A nanobody against mitochondrial aspartate aminotransferase

The target is mitochondrial aspartate aminotransferase, possibly a single domain of it: MADRIISMRQSLVQLLAKEGSQRDWSHIVNQIGMFCFSGLTPEQVDRLTQDYSIYLTRDGRISIAGLSSSNVHHLAHAMHQVTK

The starting nanobody is: QVQLVESGGGLVQPGGSLRLSCAASGSVSILRSNGWYRQAPGKQRELVAHIINEYLIEYADSVKGRFTISRDNAKNTVYLQMNSLKPEDTAVYYCNEERYRLRRDGRPGYEIENSWGQGTQVTVSS

Predicted complex (target, then binder):
């Protein structure tokens, strides 16, 4: 559902801000569709996999449709750790 | 800074219901989260319910199944529906809002603004 997708994009940015991120994540909110181009480098994606067991394609796309209360906090934490 | 005003508190018998409202003044923020906290005499303030959006809601174990947090974005108002009230629910209830926005000083990152209401008394007694 489009409303859920929009809400999860917004929540991801809020959680990144709460983690203390120093980056502009506006592109996450401004994109549309079920996938988000995160802006992570392939090296940062590798660290997500290795250190946090988070598996993205190396171009950094995130399935927004796959986000839920069970994983979004972990994702935001990990994204902050690999980009700080 | 946003101002938060709670209402809907009062005296109610055990088993009764109350609906608290928290009205926010100022412009609407799309990046925000809201919470209800309570503080009984002699105790520390504790989280009761927290909402990021309708899909990301958290409750304290002691109120699960009895309390429901909701938010009406058009009215800038957050609600706490309290059912099956018990004497242990007696406290001053405070609403809270965290707002997130990009820094305006040219540096990257977000500012987080945390706002609190002044509280509304809920008393559950025979």
């Amino acid at each position: 559902m489009a409303d859920r997708i929009i809400s999860m994009r917004q929540s991801l940015v809020q959680l990144l801000a709460k983690e203390g991120s120093q980056r502009d994540w506006s592109h996450i909110v401004n994109q549309i569709g079920m996938f988000c181009f995160s802006g992570l480098t392939p090296e940062q994606v590798d660290r997500l996999t290795q250190d946090y067991s988070i598996y993205l394609t190396r171009d950094g796309r995130i399935s927004i449709a796959g986000l839920s209360s069970s994983n979004v906090h972990h994702l935001a934490h990990a994204m902050h750790q690999v980009t700080k | 800074q946003v101002q938060l005003v709670e209402s809907g508190g009062g005296l109610v018998q055990p088993g009764g219901s109350l609906r608290l409202s928290c009205a926010a003044s100022g412009s609407v923020s799309i990046l925000r989260s809201n919470g209800w906290y309570r503080q009984a005499p002699g105790k520390q303030r504790e989280l009761v319910a927290h909402i990021i959006n309708e899909y990301l809601i958290e409750y304290a174990d002691s109120v699960k199944g009895r309390f429901t947090i909701s938010r009406d974005n058009a009215k800038n108002t957050v609600y706490l529906q309290m059912n099956s009230l018990k004497p242990e629910d007696t406290a001053v209830y405070y609403c809270n809002e965290e707002r997130y926005r990009l820094r305006r000083d040219g540096r990257p990152g977000y500012e987080i603004e945390n706002s609190w209401g002044q509280g509304t008394q809920v008393t559950v007694s025979s």

The site is mostly helical. A target helix presents Arg4, Ser7, Met8, Gln10, Ser11, Val13, Gln14, Leu15, Ala17 and Lys18, with the stretch from Ser21 to Asn30 on one side and Ser69, Val72 and His73 on the other. All structures and effects on binding described here are computed, not measured. Numbering is sequential along each chain and follows no antibody scheme. Every substitution is in the binder, and each step is made from and compared with the reference, the best design so far.

Step 1 makes Leu31Ile in CDR1, where leucine rests against target Gln10 and Gln14. The calculation strongly disfavors it. No reliable binding pose emerges; since the side chains are isomers, branching near the backbone may be the difficulty.

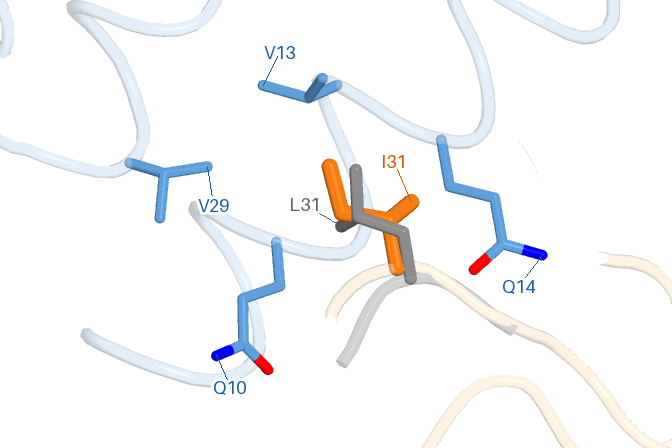
Leu31Ile near target Gln10 and Gln14, with the old side chain gray, the new one orange and target residues blue. Dashes in these pictures mark polar contacts in a single prediction; the text counts only contacts that most of the models share.

Step 2 makes Tyr110Trp in CDR3. The tyrosine touches target Val13, Ala17 and Trp25 and hydrogen bonds to the Trp25 backbone. The substitution is expected to reduce affinity. Tryptophan keeps Val13 and Ala17 but trades Trp25 for Ser26, while binder Ile112 gains target Ala17 and binder Tyr100 loses target Lys18. The larger ring probably shifts how the loop sits.

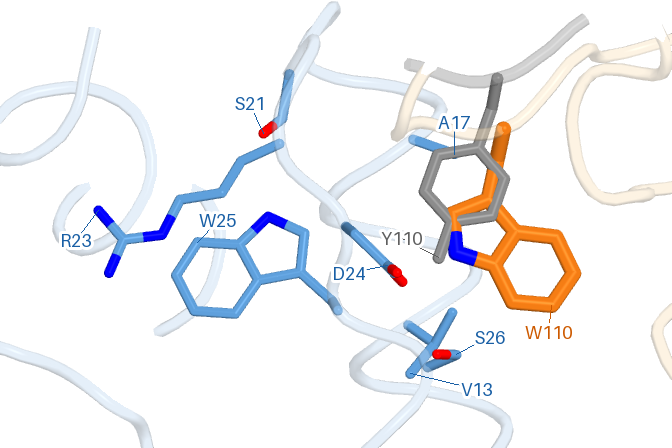
Tyr110Trp among target Val13, Ala17, Trp25 and Ser26.

Step 3, Tyr100Asn, replaces a CDR3 ring lying on target Gln14, Ala17 and Lys18. It is predicted to diminish binding sharply. The complex becomes uncertain, perhaps because a short polar amide covers the nonpolar surface at Ala17 poorly.

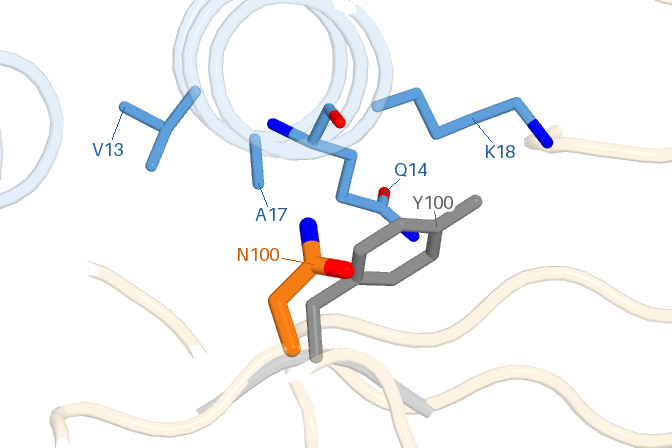
Tyr100Asn beside target Gln14, Ala17 and Lys18.

Step 4 combines Asn53His, Tyr100Trp, Tyr110Arg and Ile112Tyr. In CDR2, Asn53 hydrogen bonds to target Ser11 and the Ser7 backbone; both tyrosines meet target Ala17, which Ile112 only grazes. The set is expected to reduce affinity greatly. It yields no dependable pose, and no one substitution can be blamed.

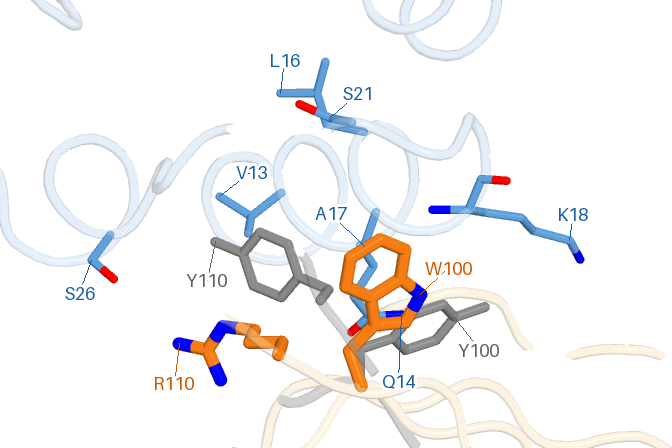
Tyr100Trp and Tyr110Arg overlaid on the reference pose, near target Val13, Ala17 and Lys18.

Step 5 brings together Leu31Ile, Arg103Lys, Pro108Gly and Tyr110Phe. Leu31 and Tyr110 have their starting contacts, Pro108 touches target Gln22, and Arg103 has no lasting partner. The calculation heavily disfavors the group and cannot place it with confidence. Leu31Ile did as much alone, so little is learned about the others.

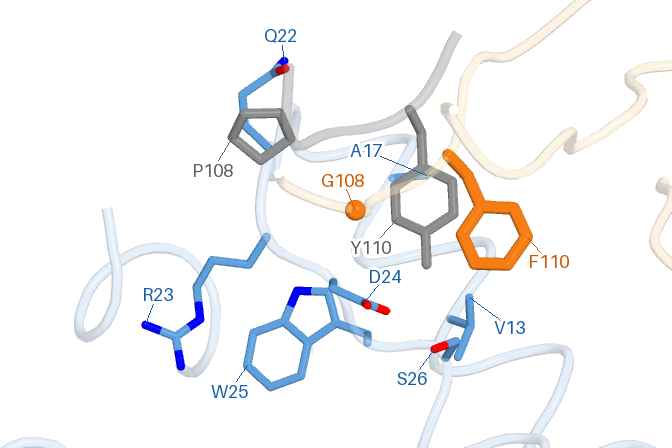
Tyr110Phe and Pro108Gly near target Ala17, Gln22 and Trp25.

Step 6 is Ile52Lys, at a CDR2 residue seated on target Ser11 and Leu15. It is predicted to diminish binding severely. No clear pose results, plausibly because a charge is costly against the hydrophobic Leu15.

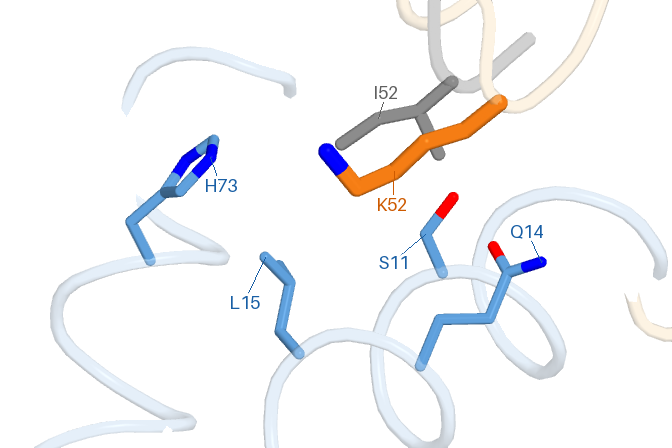
Ile52Lys facing target Ser11, Gln14 and Leu15.

Step 7, Tyr110Pro, changes the ring that spans target Val13, Ala17 and Trp25. It is strongly disfavored by the calculation. The binding geometry is unresolved; proline likely lacks the reach and may also bend the loop.

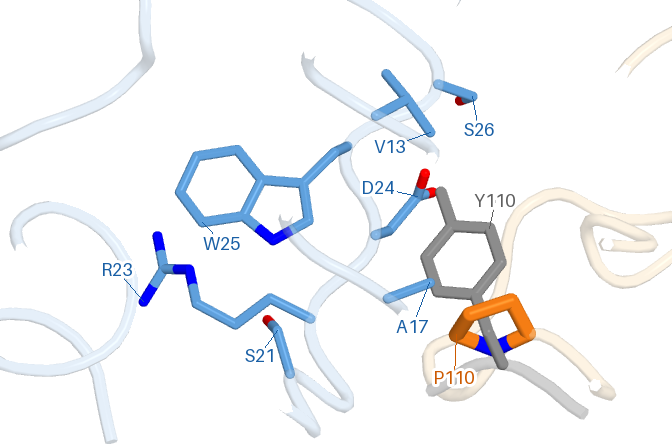
Tyr110Pro near target Val13, Ala17 and Trp25.

Step 8 applies Leu31Pro, Arg32Leu, Tyr55Gln and Tyr100Thr. Leu31, Tyr100 and the Arg32 backbone all meet target Gln14, while Tyr55 in CDR2 covers target Arg4, Ser7 and Met8. Together they are expected to reduce affinity sharply. With every CDR altered and no trustworthy pose, the cause stays open.

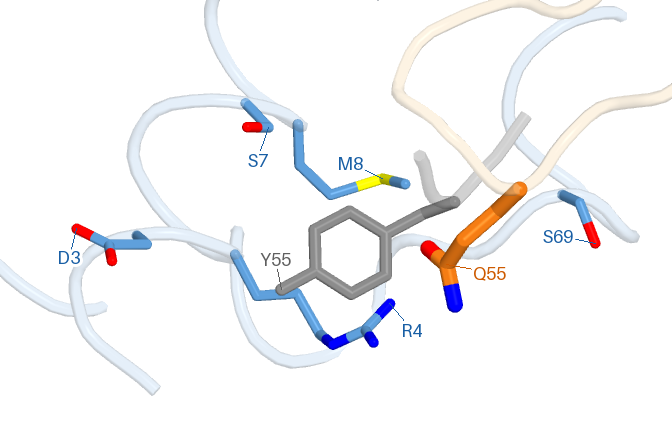
Tyr55Gln beside target Arg4, Ser7 and Met8.

Step 9 makes Tyr100Ile, again replacing the ring on target Gln14, Ala17 and Lys18. It is predicted to boost binding and becomes the reference. Isoleucine retains Gln14 and Ala17, binder Glu98 now packs against target Lys18, and binder Tyr110 adds a hydrogen bond to the target Arg23 backbone. Set against asparagine, this suggests that the position needs nonpolar bulk but no ring.

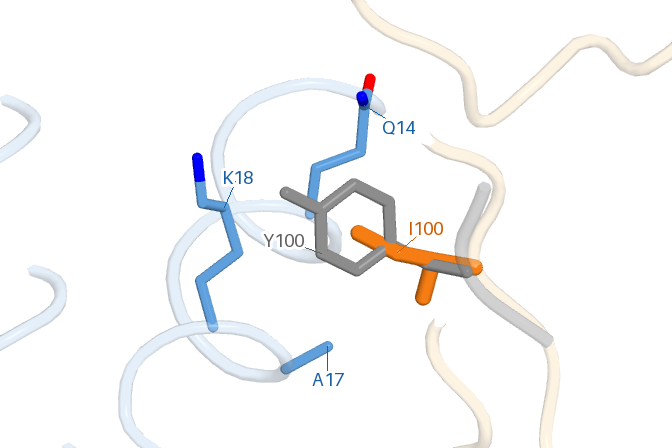
Tyr100Ile beside target Gln14, Ala17 and Lys18.

Step 10 combines Ile30Lys, Tyr55Phe, Leu56Thr and Glu98Leu. Ile30 skims target Gln10 and Gln14, Tyr55 covers the start of the helix, Leu56 touches target Met8, Ser69 and Val72, and Glu98 forms a salt bridge with target Lys18. The set is expected to enhance affinity, and all four are carried forward.

Phe55 keeps the tyrosine's contacts, Thr56 hydrogen bonds to target Ser11, Leu98 lies against target Ala17 and Lys18, and Lys30 has no regular partner. The backbone bond to target Gln14 passes from binder Arg32 to Leu31 and Ser33, and Leu31 reaches target Val29. New hydrogen bonds and nonpolar cover may outweigh the lost salt bridge, though no substitution is isolated.

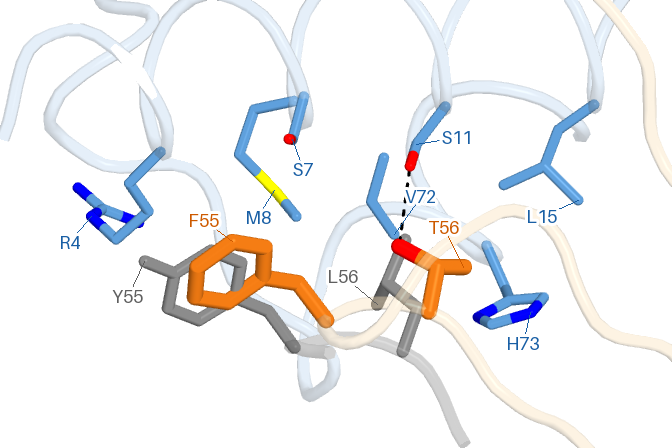
Leu56Thr and Tyr55Phe near target Arg4, Ser7, Met8 and Ser11.

Step 11 makes Ser33Arg, Phe55Ile, Leu102Val and Gly109Leu. Ser33 hydrogen bonds to target Gln14, Phe55 covers the helix start, Leu102 touches target Ser26 and Val29, and the Gly109 backbone bonds to target Asp24. The calculation strongly disfavors the set. It finds no convincing pose; crowding where serine and glycine stood is one possibility.

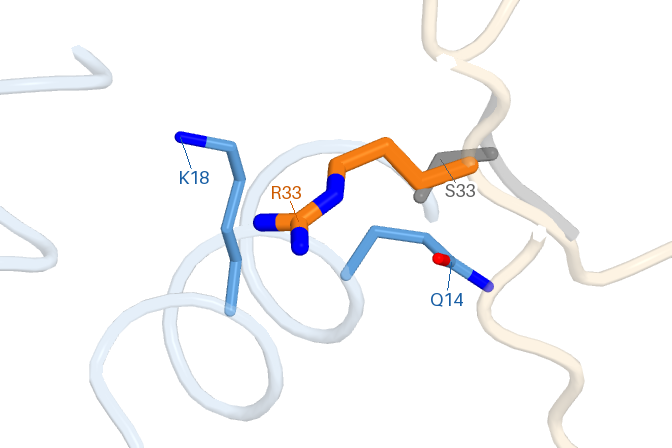
Ser33Arg overlaid on the reference pose, near target Gln14 and Lys18.

Step 12 is Leu31Tyr. Here leucine touches target Gln10 and Val29 and bonds through its backbone to target Gln14. Predicted binding is essentially unchanged, so the reference stays. Tyrosine makes the same contacts, suggesting room for a larger side chain that, like leucine, has no branch next to the backbone.

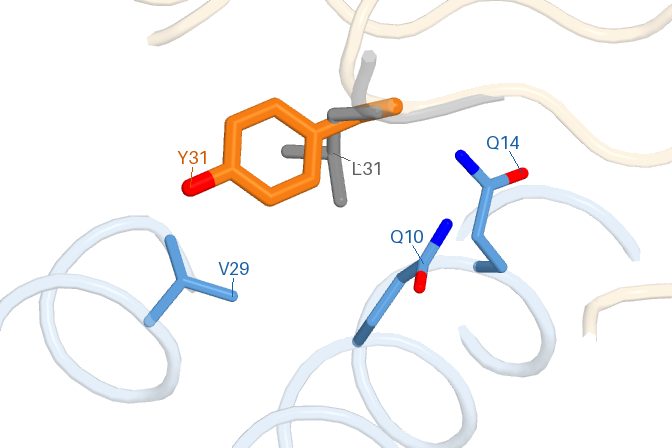
Leu31Tyr beside target Gln10, Gln14 and Val29.

Step 13 joins Ser33Gly, Phe55Leu, Thr56Ser and Glu58Asp. Ser33 and Thr56 bond to target Gln14 and Ser11 respectively, Phe55 rests on the helix start, and Glu58 brushes target Lys18 and His73. The group is predicted to diminish binding greatly. The pose is uncertain, perhaps because several contacting side chains shrink at once.

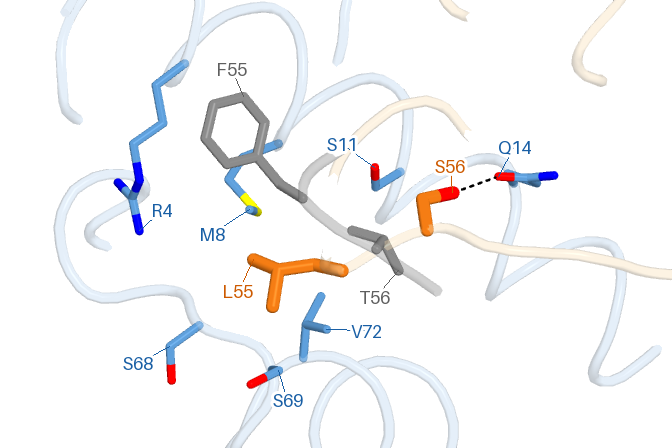
Phe55Leu and Thr56Ser near target Arg4, Met8 and Ser11.

Step 14 takes Glu58Asp alone, at the CDR2 position just within reach of target Lys18 and His73. Affinity is expected to stay about level, and the substitution is not kept. Aspartate touches and hydrogen bonds to His73 without evident benefit. The preceding loss therefore probably involves the other substitutions.

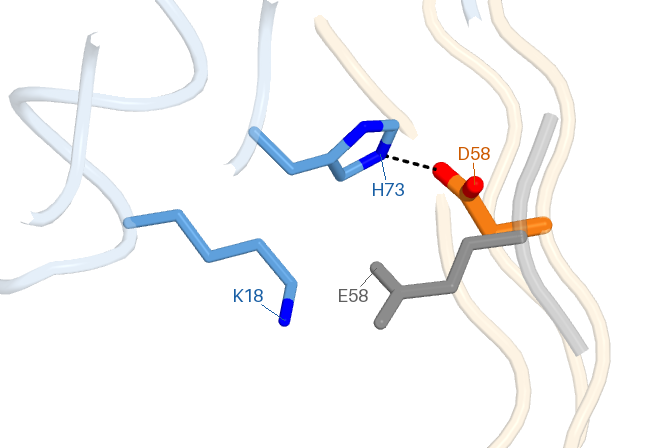
Glu58Asp with target Lys18 and His73.

Step 15 applies Leu31Ala, Ile52Thr, Glu58Thr and Tyr110Trp. Leu31 meets target Gln10 and Val29, Ile52 sits on target Ser11, Gln14 and Leu15, Glu58 is peripheral, and Tyr110 contacts target Val13 and Arg23 through Ser26. The set is heavily disfavored by the calculation. No firm pose remains, and lost hydrophobic packing may compound the cost already seen for tryptophan.

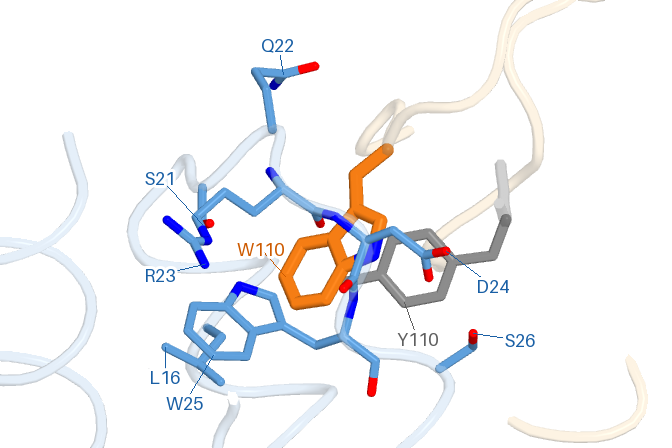
Tyr110Trp overlaid on the reference pose, near target Arg23, Asp24, Trp25 and Ser26.

Step 16 combines Leu31Tyr, at the contact with target Gln10, Gln14 and Val29, with Arg99Ser, Asp105Asn and Glu113Tyr, at CDR3 positions lacking persistent target contacts. It is predicted to boost binding, and all four enter the reference.

Tyr31 preserves the leucine's contacts, and the other three still do not engage the target. Binder Tyr110 gains packing on target Arg23 but loses its bonds to the Arg23 and Trp25 backbones, and binder Gly109 loses its bond to target Asp24. These contacts do not explain the gain. As Leu31Tyr alone was neutral, an indirect effect on CDR3 shape is plausible.

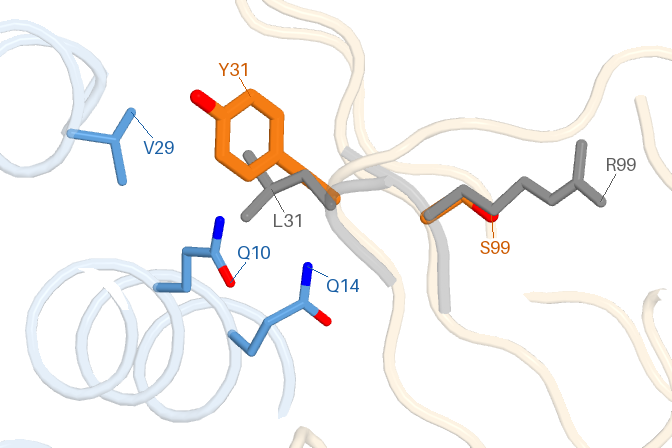
Leu31Tyr and Arg99Ser, shown with target Gln10, Gln14 and Val29.

Step 17, Ile52Tyr, changes the residue on target Ser11, Gln14 and Leu15. It is expected to reduce affinity sharply. Tyrosine loses Ser11 and hydrogen bonds to target Lys18, which also gains a salt bridge with binder Glu58. Those polar links apparently cannot replace the close fit of isoleucine.

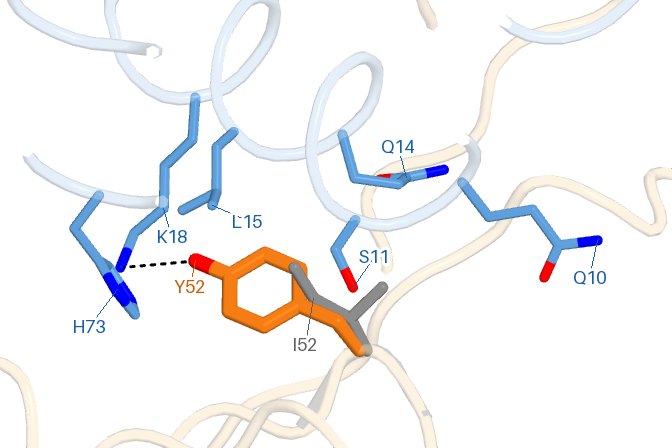
Ile52Tyr facing target Ser11, Gln14, Leu15 and Lys18.

Step 18 makes Tyr31Asn, Asn53Gly, Phe55Ser and Ile100Leu. Their partners on the target include, in turn, Gln10 and Val29; Ser7 and Ser11; Arg4 and Met8; and Val13 and Ala17. The calculation strongly disfavors the combination. It gives no reliable pose, possibly because so much contact along the helix is removed.

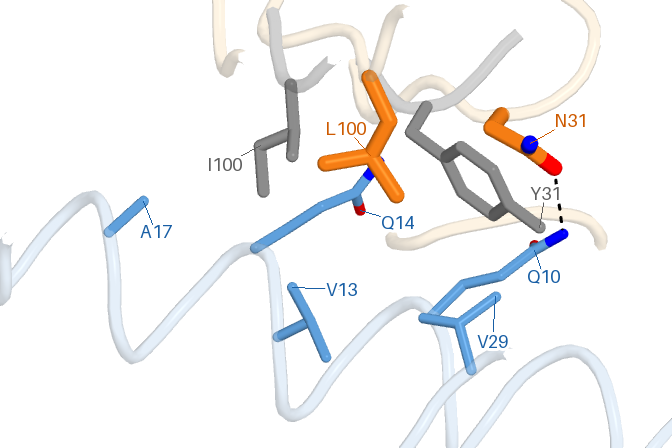
Ile100Leu and Tyr31Asn near target Gln10, Val13, Ala17 and Val29.

Step 19 joins Ser33Gly, Phe55Met, Leu102Phe and Arg103Phe. Ser33 bonds to target Gln14, Phe55 covers the helix start, Leu102 touches target Ser26, and Arg103 has no stable contact. The set is predicted to diminish binding severely. The complex is poorly defined; losing the hydroxyl at 33 or the ring at 55 could contribute, but neither is tested alone.

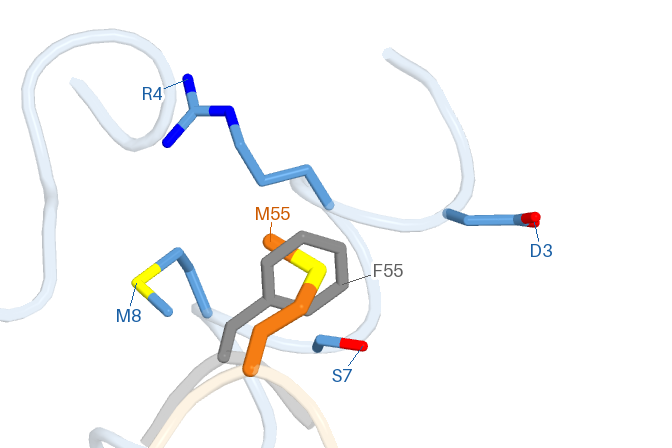
Phe55Met overlaid on the reference pose, near target Arg4, Ser7 and Met8.

The best design overall comes from step 16. It carries Ile30Lys, Leu31Tyr, Tyr55Phe, Leu56Thr, Glu98Leu, Arg99Ser, Tyr100Ile, Asp105Asn and Glu113Tyr, has a confidently modelled interface, and is predicted to bind far better than the start.

Its sequence is: QVQLVESGGGLVQPGGSLRLSCAASGSVSKYRSNGWYRQAPGKQRELVAHIINEFTIEYADSVKGRFTISRDNAKNTVYLQMNSLKPEDTAVYYCNELSIRLRRNGRPGYEIYNSWGQGTQVTVSS

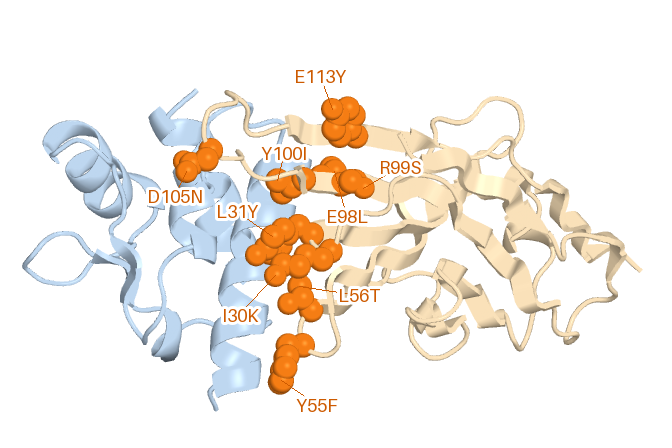
The final complex, with the target pale blue, the binder pale orange and side chains that differ from the start as orange spheres.

The predictions favor a binder that covers the target helix with compact nonpolar side chains. The clearest evidence is for binder Ile52 on target Ser11, Gln14 and Leu15, and binder Ile100 on target Val13, Gln14 and Ala17. They also favor binder Tyr110 against target Arg23 through Ser26, and leucine or tyrosine at binder position 31 against target Gln10 and Val29.

Support for the rest comes only from grouped substitutions: an aromatic ring at binder position 55 over target Arg4, Ser7 and Met8, leucine at 98 by target Ala17 and Lys18, and small polar residues at 33, 53 and 56 to hydrogen bond with target Gln14, Ser7 and Ser11. In the binder, the calculations argue against isoleucine at 31, lysine or tyrosine at 52, asparagine at 100, and tryptophan or proline at 110. An added polar bond to target Lys18 or His73 is not enough to improve predicted binding, particularly when it costs close packing on the helix.